An arginine on a helix of RecX, a regulatory protein from Betaproteobacteria, has plenty of company. The starting nanobody surrounds it with a leucine, two tyrosines and an aspartate, attending to both its greasy stem and its charged tip.

Target: MNNSKPINLYAKALDFLSRRDYSFRELFTKLQKYSEDIEAIKVVLEEMVTKKFLNEERYIENYINAKSQKFGAQRIKYQLMNKVADQELINNIYRQANIDEFATAKSIWLRKFHGKQPETAKEKAQQIRFMVARGFSLDTVLDVIKIAIDDNVD

Starting binder: DVQLVESGGGLVQPGGSLRLSCAASGDTSGITLMGWYRQAPGKQRELVATITDFGTPDYADSVKGRFTISRDNAKNTVYLQMNSLRPEDTAVYYCNAYREISEDDTYDYWGQGTLVTVSS

The predicted pose of the binder on its target:
């Protein structure tokens, strides 16, 4: 005879939130693995928000802080939009973080390339691809590399 | 491995338009950037446009406002819409896929190129 008990969504949500911050969307998806009752899940998550156990502002702030040394704004914002529905909230909190895009890009470039100027057009293009893939604009990347090379490069 | 197939090149008059396509196939996981480069006779290959896997485009100054890059992630295909073409746009156009397994394990893949000729 099975002695399984019904899943307590409230206790499960608290268990997840005790381990880390979640977005509303992330935790909703996690709880769907335990219940098909969409409205019961919403009620639990709304209570977690009311009690400030689930806090999307804190989630976004922590996400930006964790990623800002490795990625540019465009990649960080895109990744957050997959997790948080409120795009305006993402943009506002990112702006409030006051991250210097150029300084971040320069720091990443220095760590990866050790201040080595690209010696050929091929090397320059490879450095550009690395940096652009991390979410920095081409203009920002070219400005970072320009500090490292003579203006007479084709 | 990744294979890239370009299409859409041809002969066009100044002021005309062309649309290039590049389809990626094979082991396409980890492609974080795709783009177009061009090489005119006697010149080095130069960047034209790139687009990230999250859809952010970038353009060389020489093509801003005239060219548009776009990406269909479901088809692993990137497009270059080239408008207001000039004779100096004449080149072989190459598709690039930048694949990153890790920060220290990156690869570039290239197509065979498609010729664009802008001539009156």
């Amino acid at each position: 005879m099975n002695n399984s008990k019904p899943i307590n969504l409230y206790a499960k949500a608290l268990d997840f939130l005790s381990r880390r911050d979640y977005s509303f969307r992330e935790l909703f998806t996690k709880l769907q693995k335990y219940s098909e009752d969409i409205e019961a899940i919403k009620v639990v998550l709304e209570e977690m928000v009311t009690k400030k156990f689930l806090n999307e502002e804190r989630y976004i702030e922590n996400y930006i802080n964790a990623k800002s040394q490795k990625f540019g704004a465009q990649r960080i914002k895109y990744q957050l939009m997959n997790k948080v529905a409120d795009q305006e909230l993402i943009n506002n909190i990112y702006r409030q973080a006051n991250i210097d895009e150029f300084a971040t890009a320069k720091s990443i470039w220095l760590r990866k390339f050790h201040g080595k100027q690209p010696e050929t057009a091929k090397e320059k293009a490879q450095q550009i691809r690395f940096m652009v893939a991390r979410g920095f604009s081409l203009d920002t990347v070219l400005d970072v590399i320009k500090i490292a090379i003579d203006d007479n490069v084709d | 491995d990744v294979q890239l197939v370009e299409s859409g090149g041809g002969l066009v008059q100044p002021g005309g338009s062309l649309r290039l396509s590049c389809a990626a196939s094979g082991d396409t996981s980890g492609i974080t950037l795709m783009g177009w480069y061009r090489q005119a006779p006697g010149k080095q290959r130069e960047l034209v446009a790139t687009i990230t896997d999250f859809g952010t485009p970038d353009y060389a100054d020489s093509v801003k406002g005239r060219f548009t890059i776009s990406r269909d992630n479901a088809k692993n295909t990137v497009y270059l819409q080239m408008n207001s073409l000039r004779p100096e746009d004449t080149a072989v156009y190459y598709c690039n896929a930048y694949r990153e397994i890790s920060e220290d394990d990156t690869y570039d893949y290239w197509g065979q190129g498609t010729l664009v000729t802008v001539s009156s």

That arginine is the target's R129, with each chain numbered sequentially rather than by an antibody scheme. Every structure and effect on binding here is computed, not measured. Each design modifies the best one so far, called the reference, and all changes are to the binder.

## Design 1: T52N, Y59G, Y98A

Problem: Does the nanobody bind better with T52N and Y59G in CDR2 and Y98A in CDR3?

Solution: No, it is predicted to bind far worse. No reliable pose emerges. Y98 lies against the target's R129, F130 and A133 in the reference, a surface alanine is probably too small to cover, though the other changes may contribute.

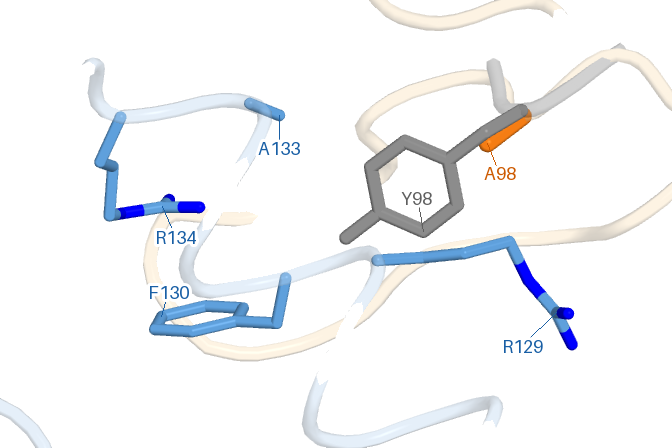
Y98A overlaid on the earlier pose, with the old side chain gray, the new one orange and target residues R129, F130 and A133 blue. Each close-up shows one of several predicted models, with close polar atoms joined by dashes; the text goes by what most predictions agree on, which may be fewer bonds.

## Design 2: T32V, E103Y

Problem: Is pairing T32V in CDR1 with E103Y in CDR3 harmful or helpful?

Solution: Helpful, by prediction, and both changes enter the reference. Position 103 trades a salt bridge to the target's R134 for packing against K70, F71, F130 and R134, plus a hydrogen bond to K70's backbone. Position 32 only grazes the target's A133 either way, although its effect is not separated from the tyrosine's.

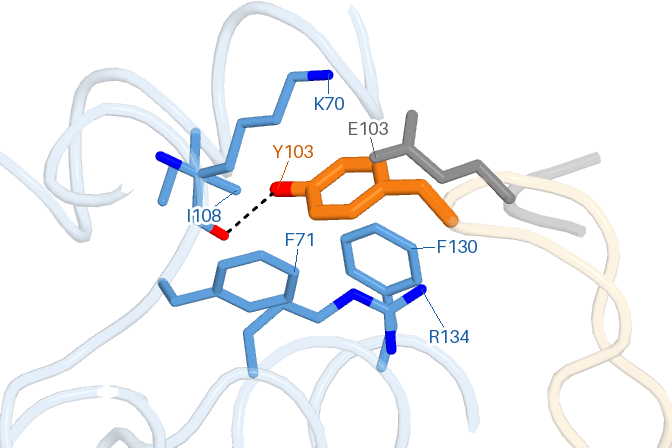
E103Y among target residues K70, F71, F130 and R134.

## Design 3: F54I, D58L, D104G

Problem: Will F54I and D58L in CDR2, with D104G in CDR3, let the binder engage more strongly?

Solution: No, less strongly in the model. I54 keeps the same neighbours, but L58 loses a hydrogen bond to the backbone of the target's L138, and G104 loses a salt bridge to K112. These polar losses may outweigh gains elsewhere.

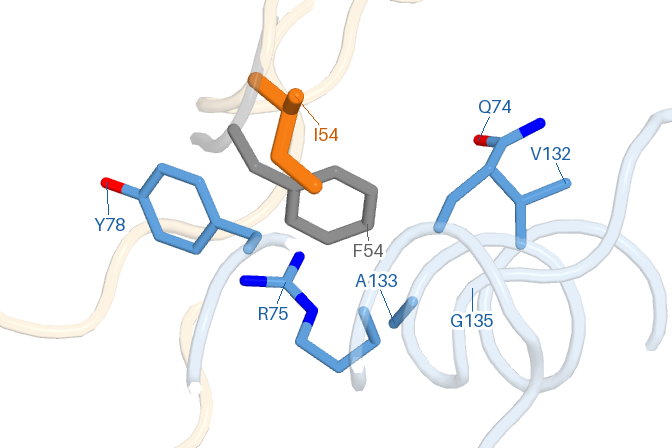
F54I beside target residues Q74, R75 and Y78.

## Design 4: T52N, D58R

Problem: If the reference acquires T52N and D58R, which way does binding move?

Solution: Sharply downward, the prediction says. The binder finds no dependable placement. Arginine may suit this basic site poorly where aspartate meets the target's L138, but N52, near the target's V132, could also be responsible.

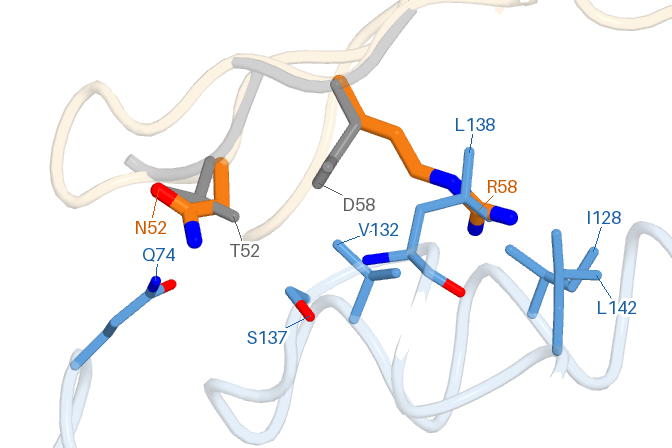
D58R and T52N overlaid on the earlier pose, near target residues V132 and L138.

## Design 5: D53Q, F54Y

Problem: Do D53Q and F54Y in CDR2 undermine what the reference does well?

Solution: No, they are predicted to build on it, and both are kept. With its added hydroxyl, Y54 hydrogen-bonds to the target's R75 and the backbone of A133, while position 53 still just brushes Y78. The binder's Y98 and D104 also gain polar links to the target's R134 and R111, respectively.

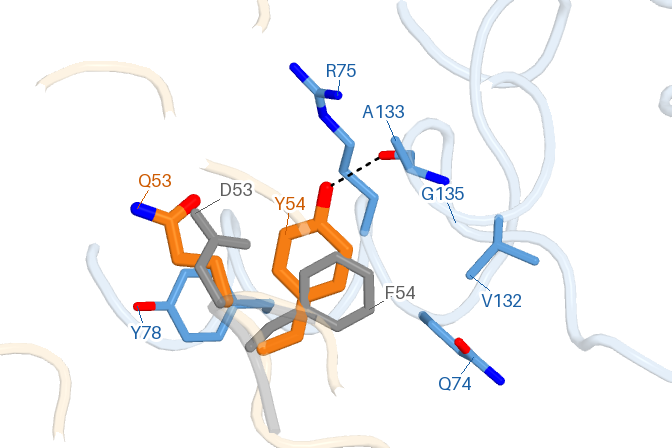
F54Y and D53Q near target residues R75, Y78 and A133.

## Design 6: D58H, S102D, D108V

Problem: Does D58H, with S102D and D108V in CDR3, leave binding intact?

Solution: No, predicted binding is badly impaired. There is no trustworthy complex to inspect, but valine cannot reproduce D108's salt bridge to the target's R129, making it one plausible cause among three.

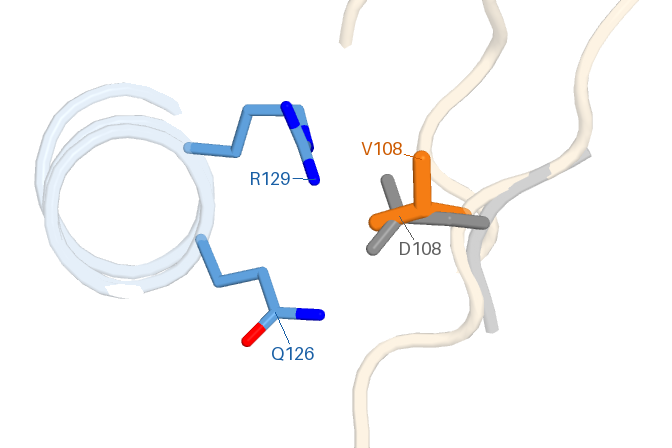
D108V overlaid on the earlier pose, beside target residues Q126 and R129.

## Design 7: Y98V, D104T, D108L

Problem: Does the nanobody bind better with Y98V, D104T and D108L?

Solution: No, far worse in the model. The pose is uncertain. CDR3 gives up a ring and two acids that pair with the target's R111, K112 and R129, probably sacrificing both packing and charge attraction.

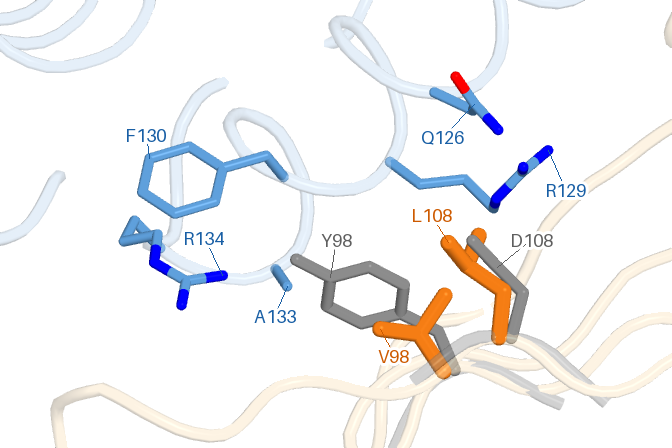
Y98V and D108L overlaid on the earlier pose, near target residues R129, F130 and A133.

## Design 8: Y54Q, Y103W

Problem: Is combining Y54Q and Y103W harmful or helpful?

Solution: Very harmful, by prediction. Q54 loses contact with the target's R75 and A133. The bulkier W103 leaves the target's K70 and F71 for I108, R111 and K112, suggesting that one aromatic ring need not substitute for another.

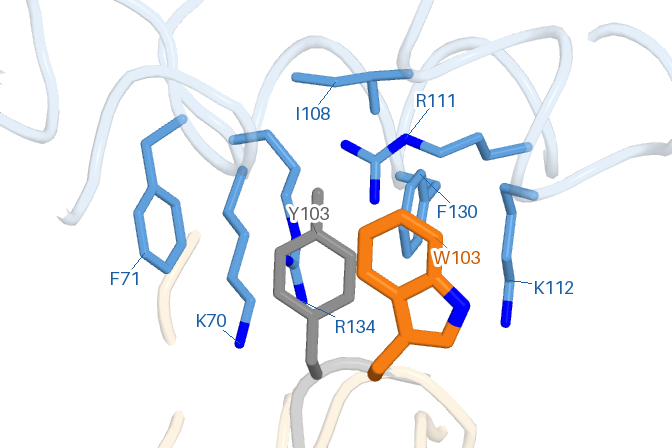
Y103W among target residues K70, F71, R111 and K112.

## Design 9: Y54F, D58N, Y103D

Problem: Will Y54F, D58N and Y103D let the binder engage more strongly?

Solution: No, it is expected to engage less strongly. F54 and N58 still pack against the target, though F54 lacks tyrosine's hydrogen bonds. D103 forms salt bridges with the target's K70 and R134, which may not repay the loss of a broadly packed ring.

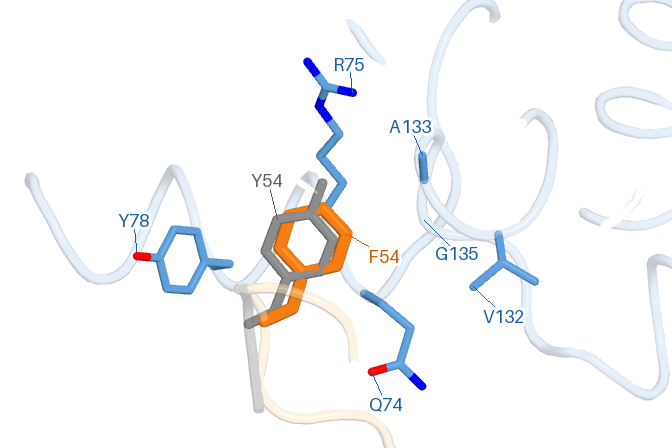
Y54F beside target residues Q74, R75, Y78 and A133.

## Design 10: L33E, Y98R

Problem: Suppose the reference takes on L33E in CDR1 and Y98R: where does binding go?

Solution: Steeply downward, as modelled. No convincing pose remains. Both original side chains rest against the target's R129, with V132 or A133 alongside, so the new charges probably intrude on nonpolar packing.

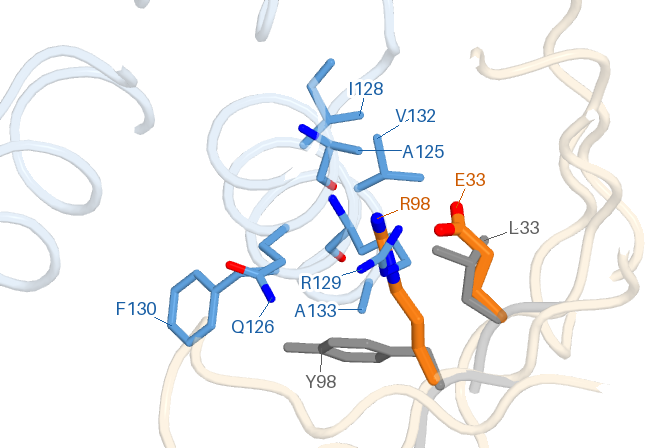
Y98R and L33E overlaid on the earlier pose, near target residues R129, V132 and A133.

## Design 11: T28I, Y54F, D58Y

Problem: Do T28I in CDR1, Y54F and D58Y undermine the reference?

Solution: No, they improve its predicted binding, and all three carry forward. Y58 reaches the target's I128 as well as L138, a hydrophobic pair that plausibly welcomes a ring. F54 nestles against the target's Q74, R75, Y78, A133 and G135, while I28 makes no lasting contact. Y54F also appears in design 9, so the accompanying changes seem to decide the outcome.

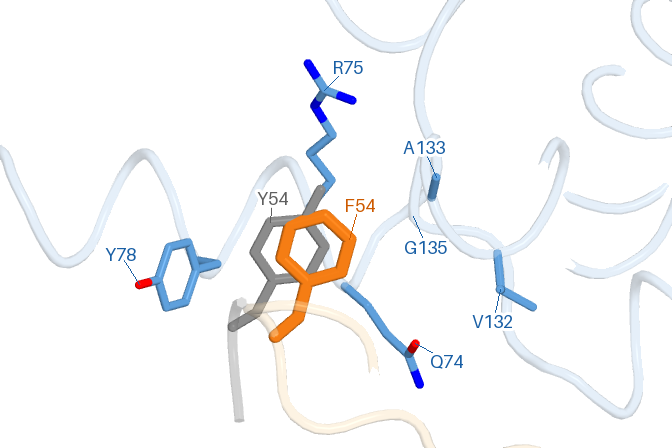
Y54F among target residues Q74, R75, Y78, A133 and G135.

## Design 12: T50E, Y103K

Problem: Do T50E in CDR2 and Y103K leave binding intact?

Solution: No, modelled binding suffers severely. The binder cannot be placed with confidence. Lysine may be repelled by the target's K70 and R134, and glutamate may crowd the spot where T50 meets the target's R129.

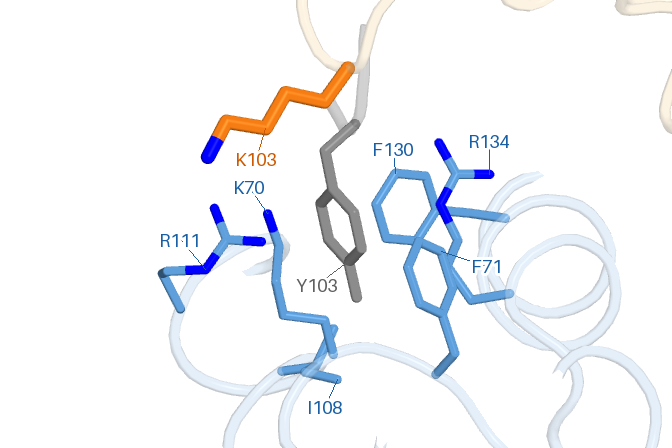
Y103K overlaid on the earlier pose, near target residues K70, F71 and R134.

## Design 13: Y98F, D104E

Problem: Does the nanobody bind better with Y98F and D104E?

Solution: No, the prediction is worse. F98 preserves the ring's packing, but E104 loses the salt bridge to the target's R111 and the backbone hydrogen bond to K112. Length may matter here as well as charge.

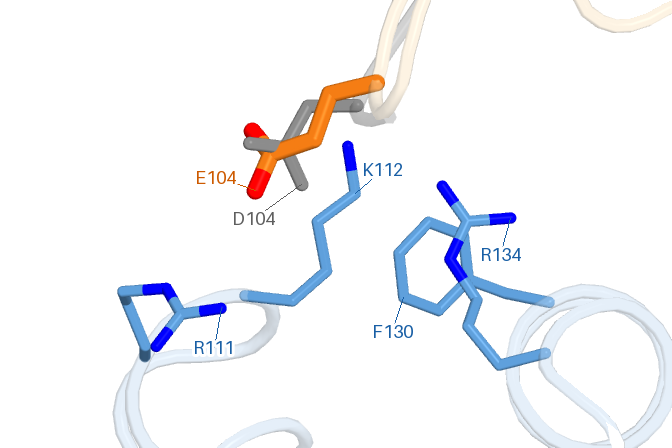
D104E beside target residues R111 and K112.

## Design 14: V32I, Y98T, Y103H

Problem: Are V32I, Y98T and Y103H harmful or helpful?

Solution: Harmful, the model suggests. I32 still touches the target's A133, but T98 exchanges packing for a hydrogen bond to R129, and H103 keeps only its backbone bond to R134. The smaller replacements for tyrosine probably cover too little surface.

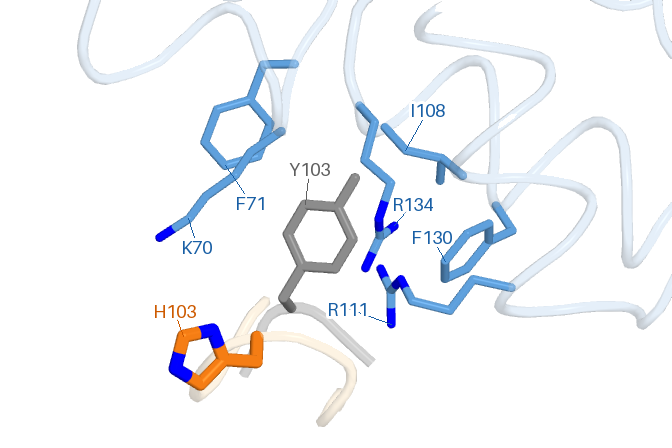
Y103H among target residues K70, F71, I108 and R134.

## Design 15: M34V, Y103E

Problem: Will M34V in CDR1 and Y103E let the binder engage more strongly?

Solution: No, far less strongly by prediction. Restoring glutamate abandons the target's K70, F71 and I108, and the binder's Y37 loses its hydrogen bond to R129. Position 34 has no steady contact, so any effect there is presumably indirect.

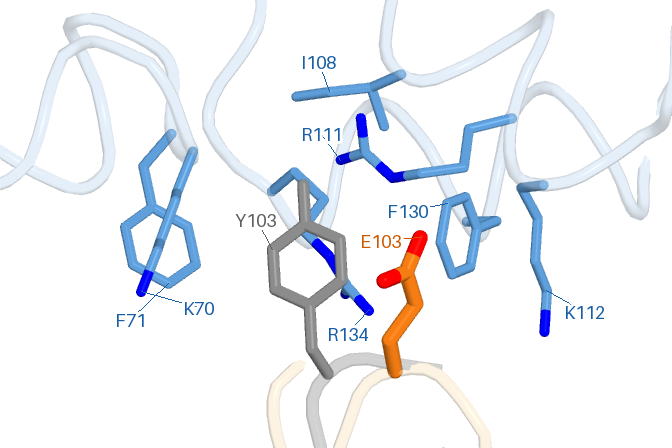
Y103E among target residues K70, F71, K112 and R134.

## What RecX wants

Design 11 is the best overall, predicted to bind far better than the start. It carries T28I, T32V, D53Q, D58Y and E103Y.

Final binder: DVQLVESGGGLVQPGGSLRLSCAASGDISGIVLMGWYRQAPGKQRELVATITQFGTPYYADSVKGRFTISRDNAKNTVYLQMNSLRPEDTAVYYCNAYREISYDDTYDYWGQGTLVTVSS

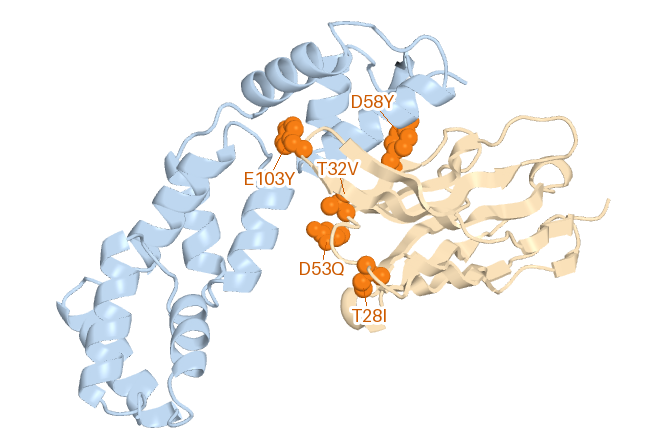
The final complex, with the target pale blue, the binder pale orange and side chains that differ from the start as orange spheres.

The predictions favor aromatic rings at four binder positions: tyrosine at 103 against the target's K70, F71 and R134; phenylalanine or tyrosine at 54 against R75 and Y78; tyrosine at 58 over I128 and L138; and tyrosine at 98 along R129 and A133.

Around those rings, they favor acids facing the target's arginines: binder E100 with R75 and R134, D104 with R111, and D108 with R129, which the binder's L33 and Y37 also flank.

They disfavor shrinking the rings, removing or lengthening the aspartate at 104, removing the one at 108, and putting charge at 33, 98 or 103. Because every design combines changes, each single-position preference remains an inference.